# Changing a minibinder against a Complex 1 LYR protein

The target was the Complex 1 LYR protein domain-containing protein from Mesangiospermae.

Target sequence: MSGGATPSAAQILCLFRSLLRVAREFPDYNIREYTKRRTIDAFRQNCTLSDPSAISAAFSHGNSQLSLLQRQSLLYSLYAPQLLNVMELHSRL

Starting binder sequence: SEETEKKKKLAKKIMIEALNLVLEKNPDLLSEEEVKEIKKQFKKAVDLALEVVSEIENGKDVDEAFEEAEKESDNPFLFFAALHQILAILASN

All structures and binding effects described here were predicted by computation, and none was measured.

## 1. p.Leu29Ile

The starting design served as the first reference. Its loop residue Leu29, which rested against target Leu74 and Leu75, became isoleucine.

The variant was predicted to bind more tightly and became the reference. Ile29 kept both contacts and reached target Arg71, while binder Leu30 gained target Leu75. Branching closer to the backbone may have seated the loop better.

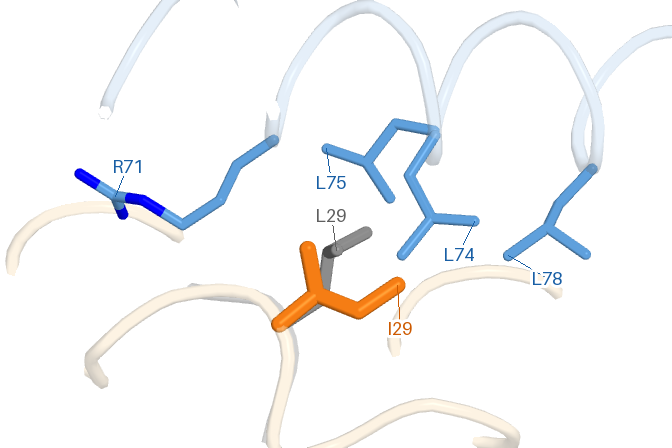
p.Leu29Ile, with the old side chain in gray, the new one in orange, and target Arg71, Leu74, Leu75 and Leu78 in blue. The close-ups each come from a single predicted structure, whose polar contacts are dashed; the text follows the consensus of the predictions, so the two can differ.

## 2. p.Phe77Leu

Leucine replaced Phe77 in binder helix 4, a ring that touched target Phe26, Ile31 and Gln72.

Predicted binding was far weaker, and the reference stood. The variant could not be placed reliably on the target. In this sequence background, the ring may have been needed to anchor the helix.

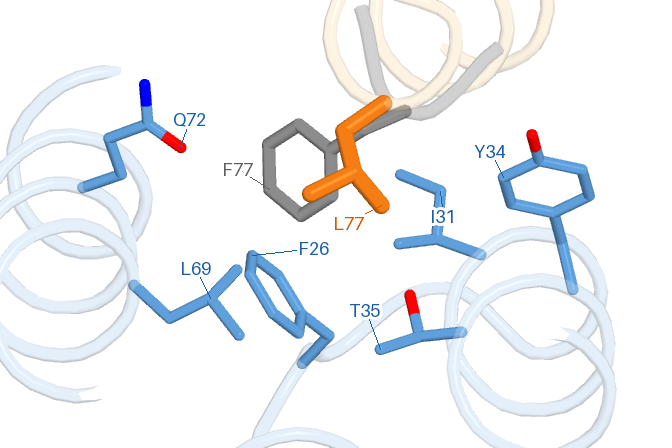
p.Phe77Leu near target Phe26, Ile31 and Gln72.

## 3. p.Ile29Trp and p.Phe77Met

Binder Ile29 lay against target Arg71, Leu74 and Leu75, and binder Phe77 against target Phe26, Ile31 and Gln72. The first became bulkier and the second more flexible.

This pair was predicted to bind far more weakly and was dropped. No dependable arrangement of the complex emerged, so crowding at the loop could not be distinguished from loss of the phenyl ring.

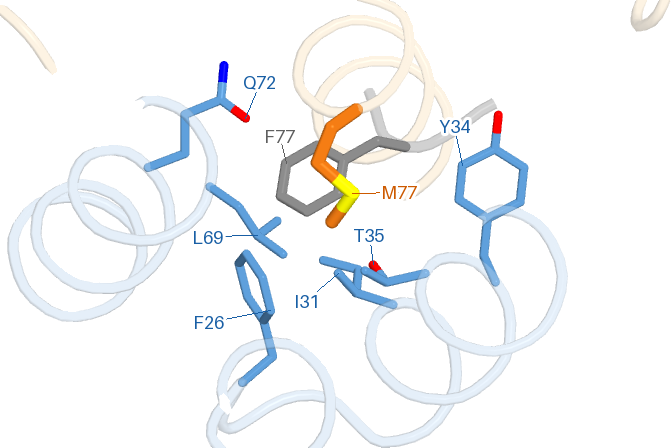
p.Phe77Met near target Phe26, Ile31 and Gln72.

## 4. p.Phe42Leu, p.Pro76Val and p.Phe80Asn

Three binder rings were replaced. Phe42 in helix 2 touched target Tyr79. In helix 4, Pro76 and Phe80 both met target Tyr34, and Phe80 also met target Asn30.

The variant was predicted to bind more weakly and was not kept. The binder shifted, Leu42 only grazed target Tyr79, and neither Val76 nor Asn80 held a lasting contact. Lost nonpolar packing was a likely cause, though no single change could be blamed.

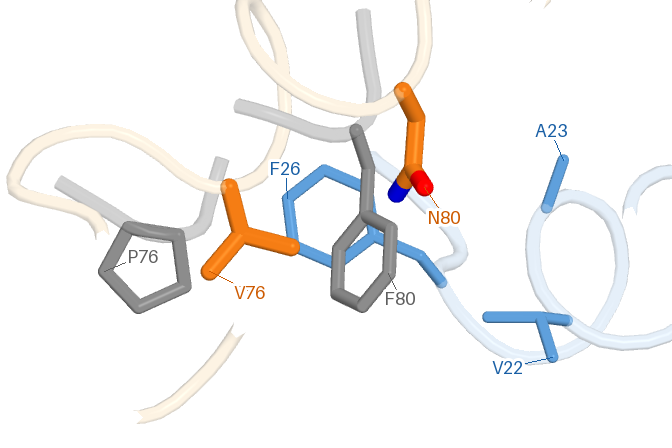
p.Phe80Asn and p.Pro76Val, with the old binder overlaid on the new pose, and target Val22, Ala23 and Phe26.

## 5. p.Leu30Phe

Leu30 in the binder loop, in contact with target Arg71 and Leu75, became phenylalanine.

Tighter predicted binding made this the new reference. Phe30 retained both partners and added target Gln72. Elsewhere, binder Leu19 gained target Leu75 as binder Ile29 lost it. The broader ring probably covered this stretch of target helix more fully.

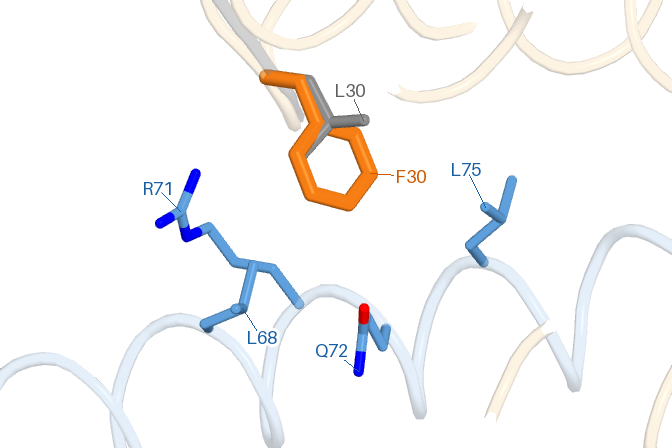
p.Leu30Phe beside target Leu68, Arg71, Gln72 and Leu75.

## 6. p.Lys40Glu, p.Leu78Met and p.Leu83Tyr

These changes affected Lys40 in binder helix 2 and Leu78 and Leu83 in binder helix 4. None of the three touched the target consistently.

The variant was predicted to bind far more tightly, and all three changes were carried forward. Of the new residues, only Met78 reached the target, at Gln72, while contacts around target Tyr79 were rearranged. Methionine's flexible reach may have helped, but the contacts did not explain so large a gain or show which change produced it.

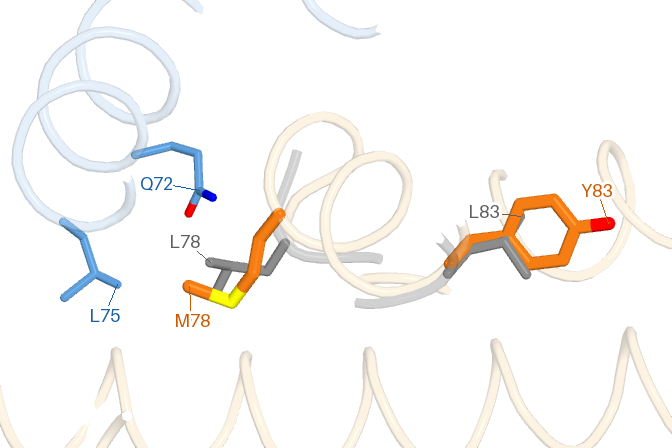
p.Leu78Met and p.Leu83Tyr, with the old binder overlaid on the new pose, and target Gln72 and Leu75.

## 7. p.Phe30Tyr, p.Glu34Phe and p.Phe66Gln

Before these changes, binder Phe30 covered target Arg71, Leu74 and Leu75. Glu34 in binder helix 2 brushed target Arg71, and Phe66 in helix 3 leaned on target Tyr34.

The combination was predicted to bind far more weakly and was discarded. Tyr30 hydrogen-bonded to the target backbone and Phe34 lay against target Arg71, but Gln66 lost hold of the target. Binder Glu37 also lost its salt bridge to that arginine. The new interactions apparently did not repay the losses.

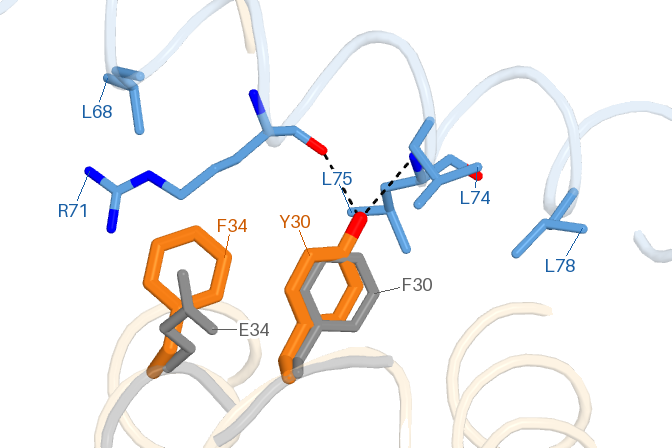
p.Phe30Tyr and p.Glu34Phe near target Arg71, Leu74 and Leu75.

## 8. p.Ile29Arg, p.Phe42Val and p.Met78Arg

Binder Ile29, Phe42 and Met78 touched target Leu74, Tyr79 and Gln72, respectively. Two became charged, and the ring became a small branched group.

Binding was predicted to be far weaker, leaving the reference in place. Arg29 kept target Leu74 and made a backbone hydrogen bond to target Arg71, but Val42 and Arg78 only skimmed the surface. Poorer packing at those two sites plausibly contributed.

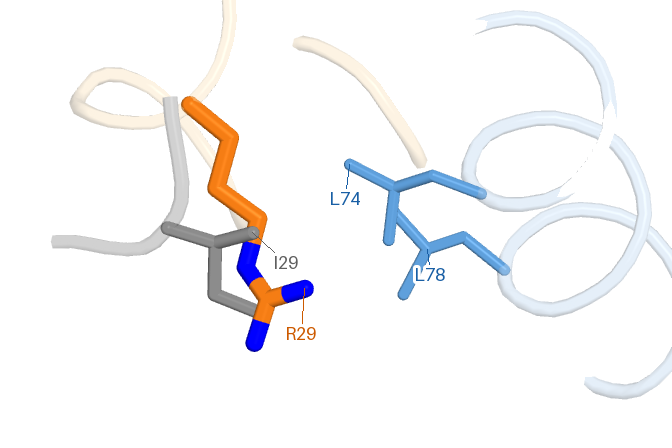
p.Ile29Arg beside target Leu74 and Leu78.

## 9. p.Leu21Lys

Lysine replaced Leu21 in binder helix 1, which had no persistent target contact in the reference.

Predicted binding was essentially unchanged, so leucine stayed. Lys21 formed a hydrogen bond to target Gln82. Such a bond competes with water, which may be why it brought no clear benefit.

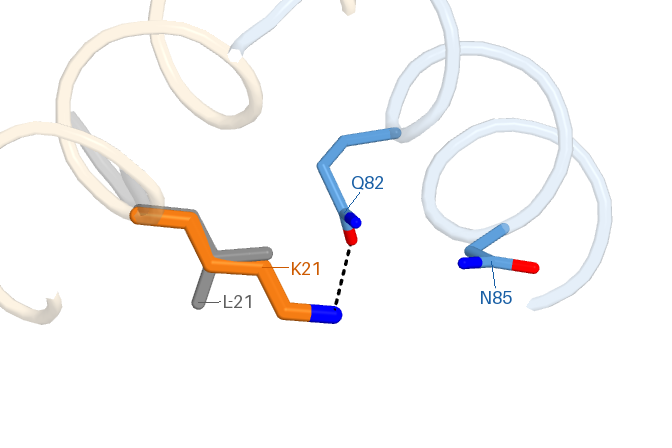
p.Leu21Lys near target Gln82 and Asn85.

## 10. p.Phe66Gln

The helix 3 change from variant 7 was now made alone, removing the binder ring that met target Tyr34.

This variant was predicted to bind more weakly and was set aside. Gln66 found no stable partner on the target, suggesting that contact between the two aromatic rings had been useful.

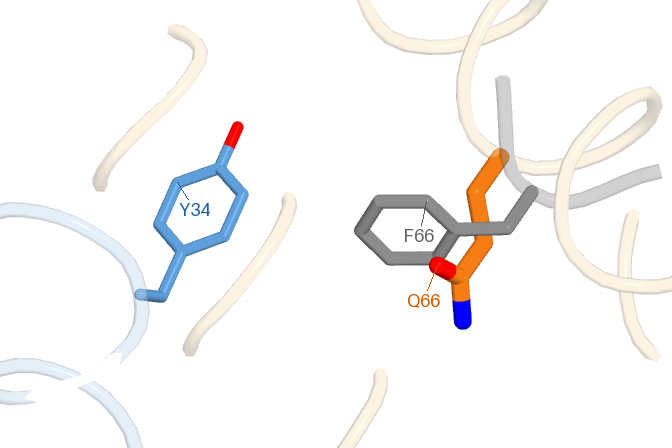
p.Phe66Gln beside target Tyr34.

## 11. p.Asn75Asp

Asn75, in the loop before binder helix 4, touched target Leu68. Aspartate has a similar shape but carries a negative charge.

The prediction was weaker binding, and asparagine was retained. Asp75 hydrogen-bonded to target Gln72, but the bonds from binder Gln41 to target Arg71 and from binder Gln85 to target Tyr79 disappeared. Those losses, or the cost of stripping water from a charge, may have outweighed the new bond.

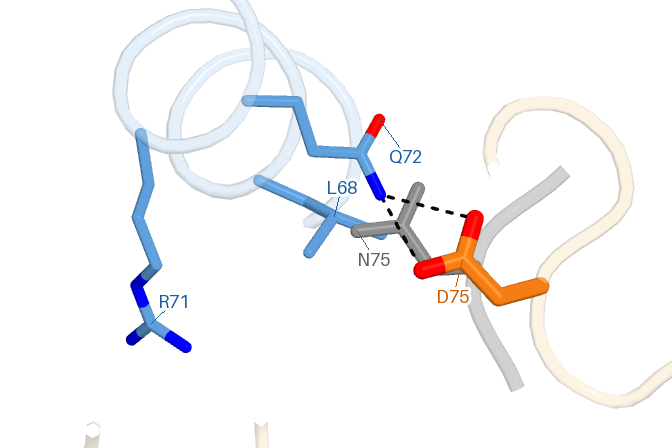
p.Asn75Asp near target Leu68, Arg71 and Gln72.

## 12. p.Phe30Tyr

Another change from variant 7 was isolated, adding a hydroxyl to the binder ring that covered target Arg71, Leu74 and Leu75.

With tyrosine, the design was predicted to bind more weakly, so phenylalanine remained. Tyr30 kept those partners and hydrogen-bonded to the backbone of target Arg71 and Leu75. However, binder Phe77 lost target Leu68 and Gln72, so accommodating the hydroxyl may have disturbed the fit farther away.

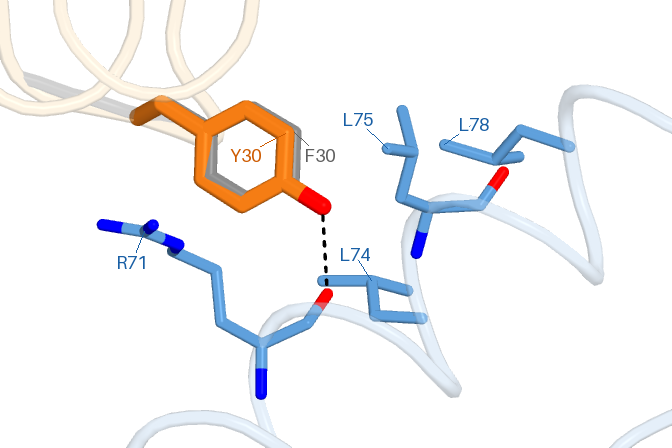
p.Phe30Tyr beside target Arg71, Leu74, Leu75 and Leu78.

## 13. p.Phe80Tyr and p.Ala81Asp

Two neighbors in binder helix 4 became more polar. Phe80 had contacted target Asn30, Ile31 and Tyr34, and Ala81 had nestled against target Ile31 and Tyr76.

The pair was predicted to bind far more weakly and was dropped. Both positions lost target Ile31. Asp81 hydrogen-bonded to target Gln72 but sat close to target Asp28. Repulsion between the acids and lost nonpolar contact were both plausible causes.

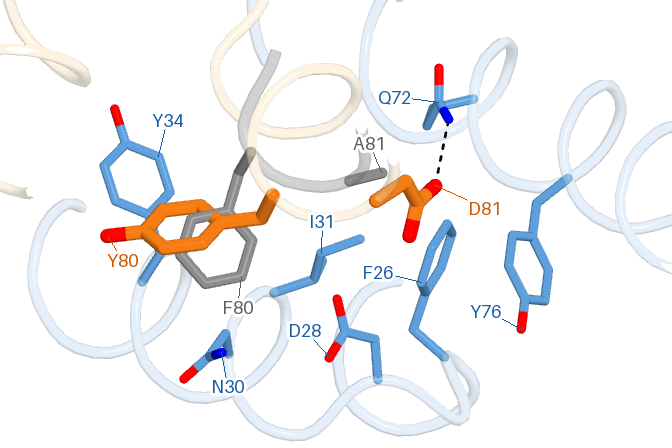
p.Ala81Asp and p.Phe80Tyr among target Asp28, Asn30, Ile31, Tyr34, Gln72 and Tyr76.

## 14. p.Val22Trp

Val22 in binder helix 1, which sat against target Leu78 and Tyr79, became tryptophan.

Far weaker binding was predicted, and valine stayed. Trp22 kept both partners and added target Leu75, so the contacts alone did not explain the result. The large indole may have fitted poorly in a space suited to valine.

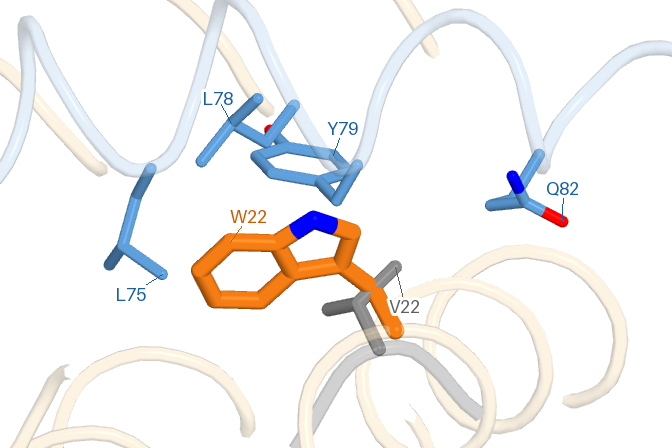
p.Val22Trp near target Leu75, Leu78, Tyr79 and Gln82.

## 15. p.Phe30Leu, p.Glu37Arg and p.Ile89Leu

Binder Phe30, lying over target Arg71, Leu74 and Leu75, reverted to leucine. Also replaced were Glu37 in binder helix 2, salt-bridged to target Arg71, and Ile89 in helix 4, which touched target Met87.

The variant was predicted to bind far more weakly and went no further. Leu30 held only target Leu75, Arg37 made no regular contact, and Leu89 still met target Met87. Losing the ring and reversing a charge beside an arginine were the likeliest liabilities.

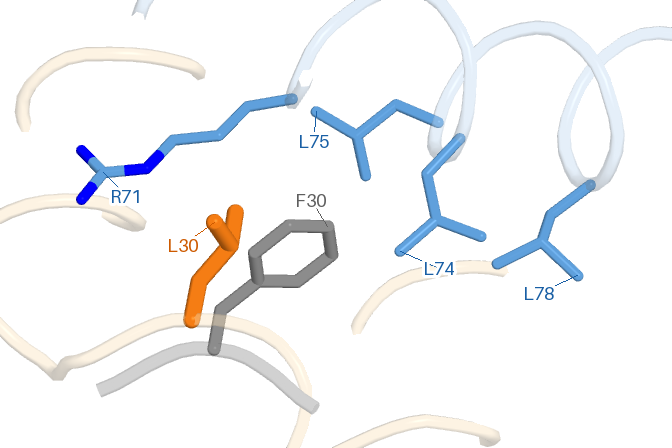
p.Phe30Leu beside target Arg71, Leu74, Leu75 and Leu78.

## 16. p.Leu19Arg

Arginine took the place of Leu19 in binder helix 1, a neighbor of target Leu75.

Predicted binding weakened, and the reference was kept. Arg19 touched target Leu75 and Tyr79, but binder Phe30 lost target Arg71 and Leu74, and binder Glu37 lost its salt bridge. A long, charged side chain on this nonpolar patch may have displaced its neighbors.

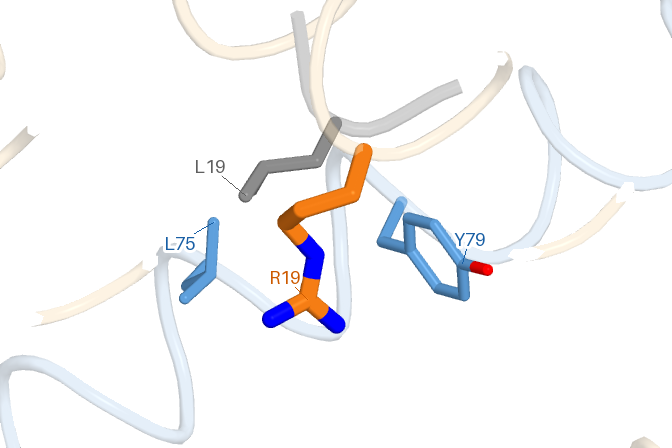
p.Leu19Arg near target Leu75 and Tyr79.

## 17. p.Leu21Gly, p.Leu23Met and p.Phe42Ile

Of the binder residues changed here, Leu21 in helix 1 had no regular target partner, Leu23 just reached target Leu75, and Phe42 rested on target Tyr79.

This variant was predicted to bind far more weakly and was discarded. Gly21 and Met23 made no lasting contact, and Ile42 scarcely reached target Tyr79. Every smaller residue tried at position 42 loosened that contact, though always alongside other changes. Glycine may also have destabilized helix 1.

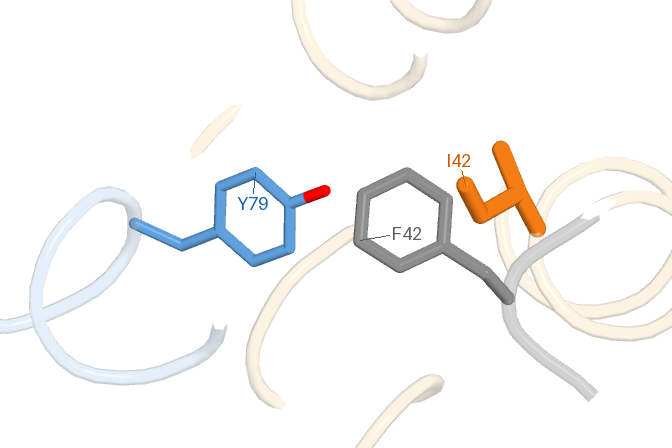
p.Phe42Ile, with the old binder overlaid on the new pose, and target Tyr79.

## 18. p.Phe77Leu and p.Ile89Met

The change from variant 2 returned with a second change in binder helix 4. By now Phe77 touched target Thr35, Arg38, Gln65, Leu68, Leu69 and Gln72, while binder Ile89 met target Met87.

The pair was predicted to bind more tightly and became the reference. Leu77 settled against target Phe26, Ile31 and Tyr76, and Met89 kept target Met87. Binder Met15 regained a backbone hydrogen bond to target Tyr79. Leucine apparently suited that nonpolar patch in this setting. The contrast with variant 2 could have come from Met89, from the changes adopted in between, or from both.

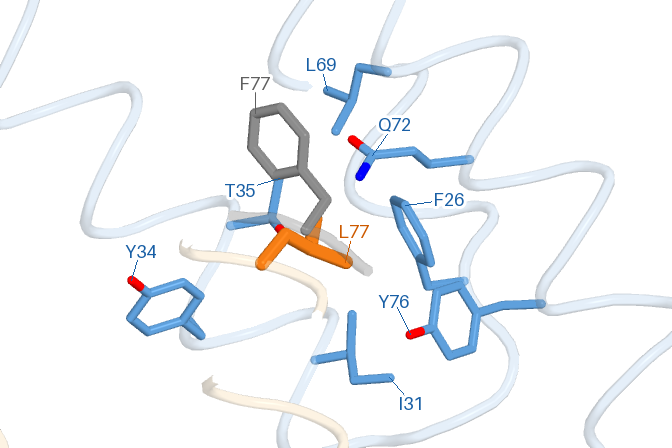
p.Phe77Leu among target Phe26, Ile31, Thr35, Leu69, Gln72 and Tyr76.

## 19. p.Ala81Gln

Binder Ala81, tucked against target Ile31 and Tyr76, was lengthened to glutamine.

The variant was predicted to bind more weakly, so alanine remained. Gln81 kept both contacts and hydrogen-bonded to target Tyr76, but binder Lys13 lost target His90 and binder Ile29 lost a backbone hydrogen bond to target Arg71. As with aspartate, a larger polar group may have been hard to accommodate here.

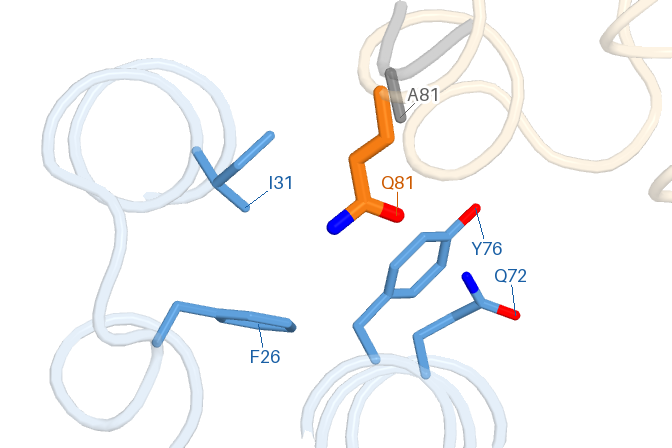
p.Ala81Gln near target Phe26, Ile31, Gln72 and Tyr76.

## The final design and what the predictions favored

Variant 18 was the best overall and was predicted to bind far more tightly than the start, with a confidently modelled interface. It carried p.Leu29Ile, p.Leu30Phe, p.Lys40Glu, p.Phe77Leu, p.Leu78Met, p.Leu83Tyr and p.Ile89Met.

Final binder sequence: SEETEKKKKLAKKIMIEALNLVLEKNPDIFSEEEVKEIKEQFKKAVDLALEVVSEIENGKDVDEAFEEAEKESDNPLMFFAAYHQILAMLASN

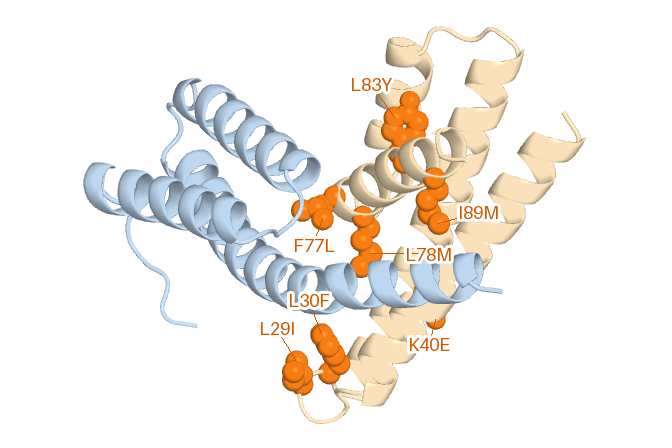
The final complex, with the target in pale blue, the binder in pale orange, and side chains that differ from the start as orange spheres.

The predictions favored nonpolar coverage of target Leu74, Leu75, Leu78 and Tyr79. The binder supplied it through Leu19, a compact Val22, a branched Ile29 and the rings of Phe30 and probably Phe42. Beside this patch, an acidic residue in binder helix 2 paired with target Arg71. Farther along, binder Ile14, Ala18 and Met89 covered the region around target Val86 and Met87.

Around target Phe26, Ile31, Tyr34 and Tyr76, the favored binder had an aromatic Phe80, a small Ala81 and a hydrophobic residue at 77 whose best size depended on the rest of the sequence. Binder Phe66 and a neutral Asn75 were also preferred. Binder Glu40, Met78 and Tyr83 were supported only as a group.

The predictions argued against great bulk at binder position 22, a hydroxyl on ring 30, a positive charge at 19, a negative charge at 75 and larger polar residues at 81. They generally favored well-fitted nonpolar side chains over polar replacements, even when the replacement made a new hydrogen bond.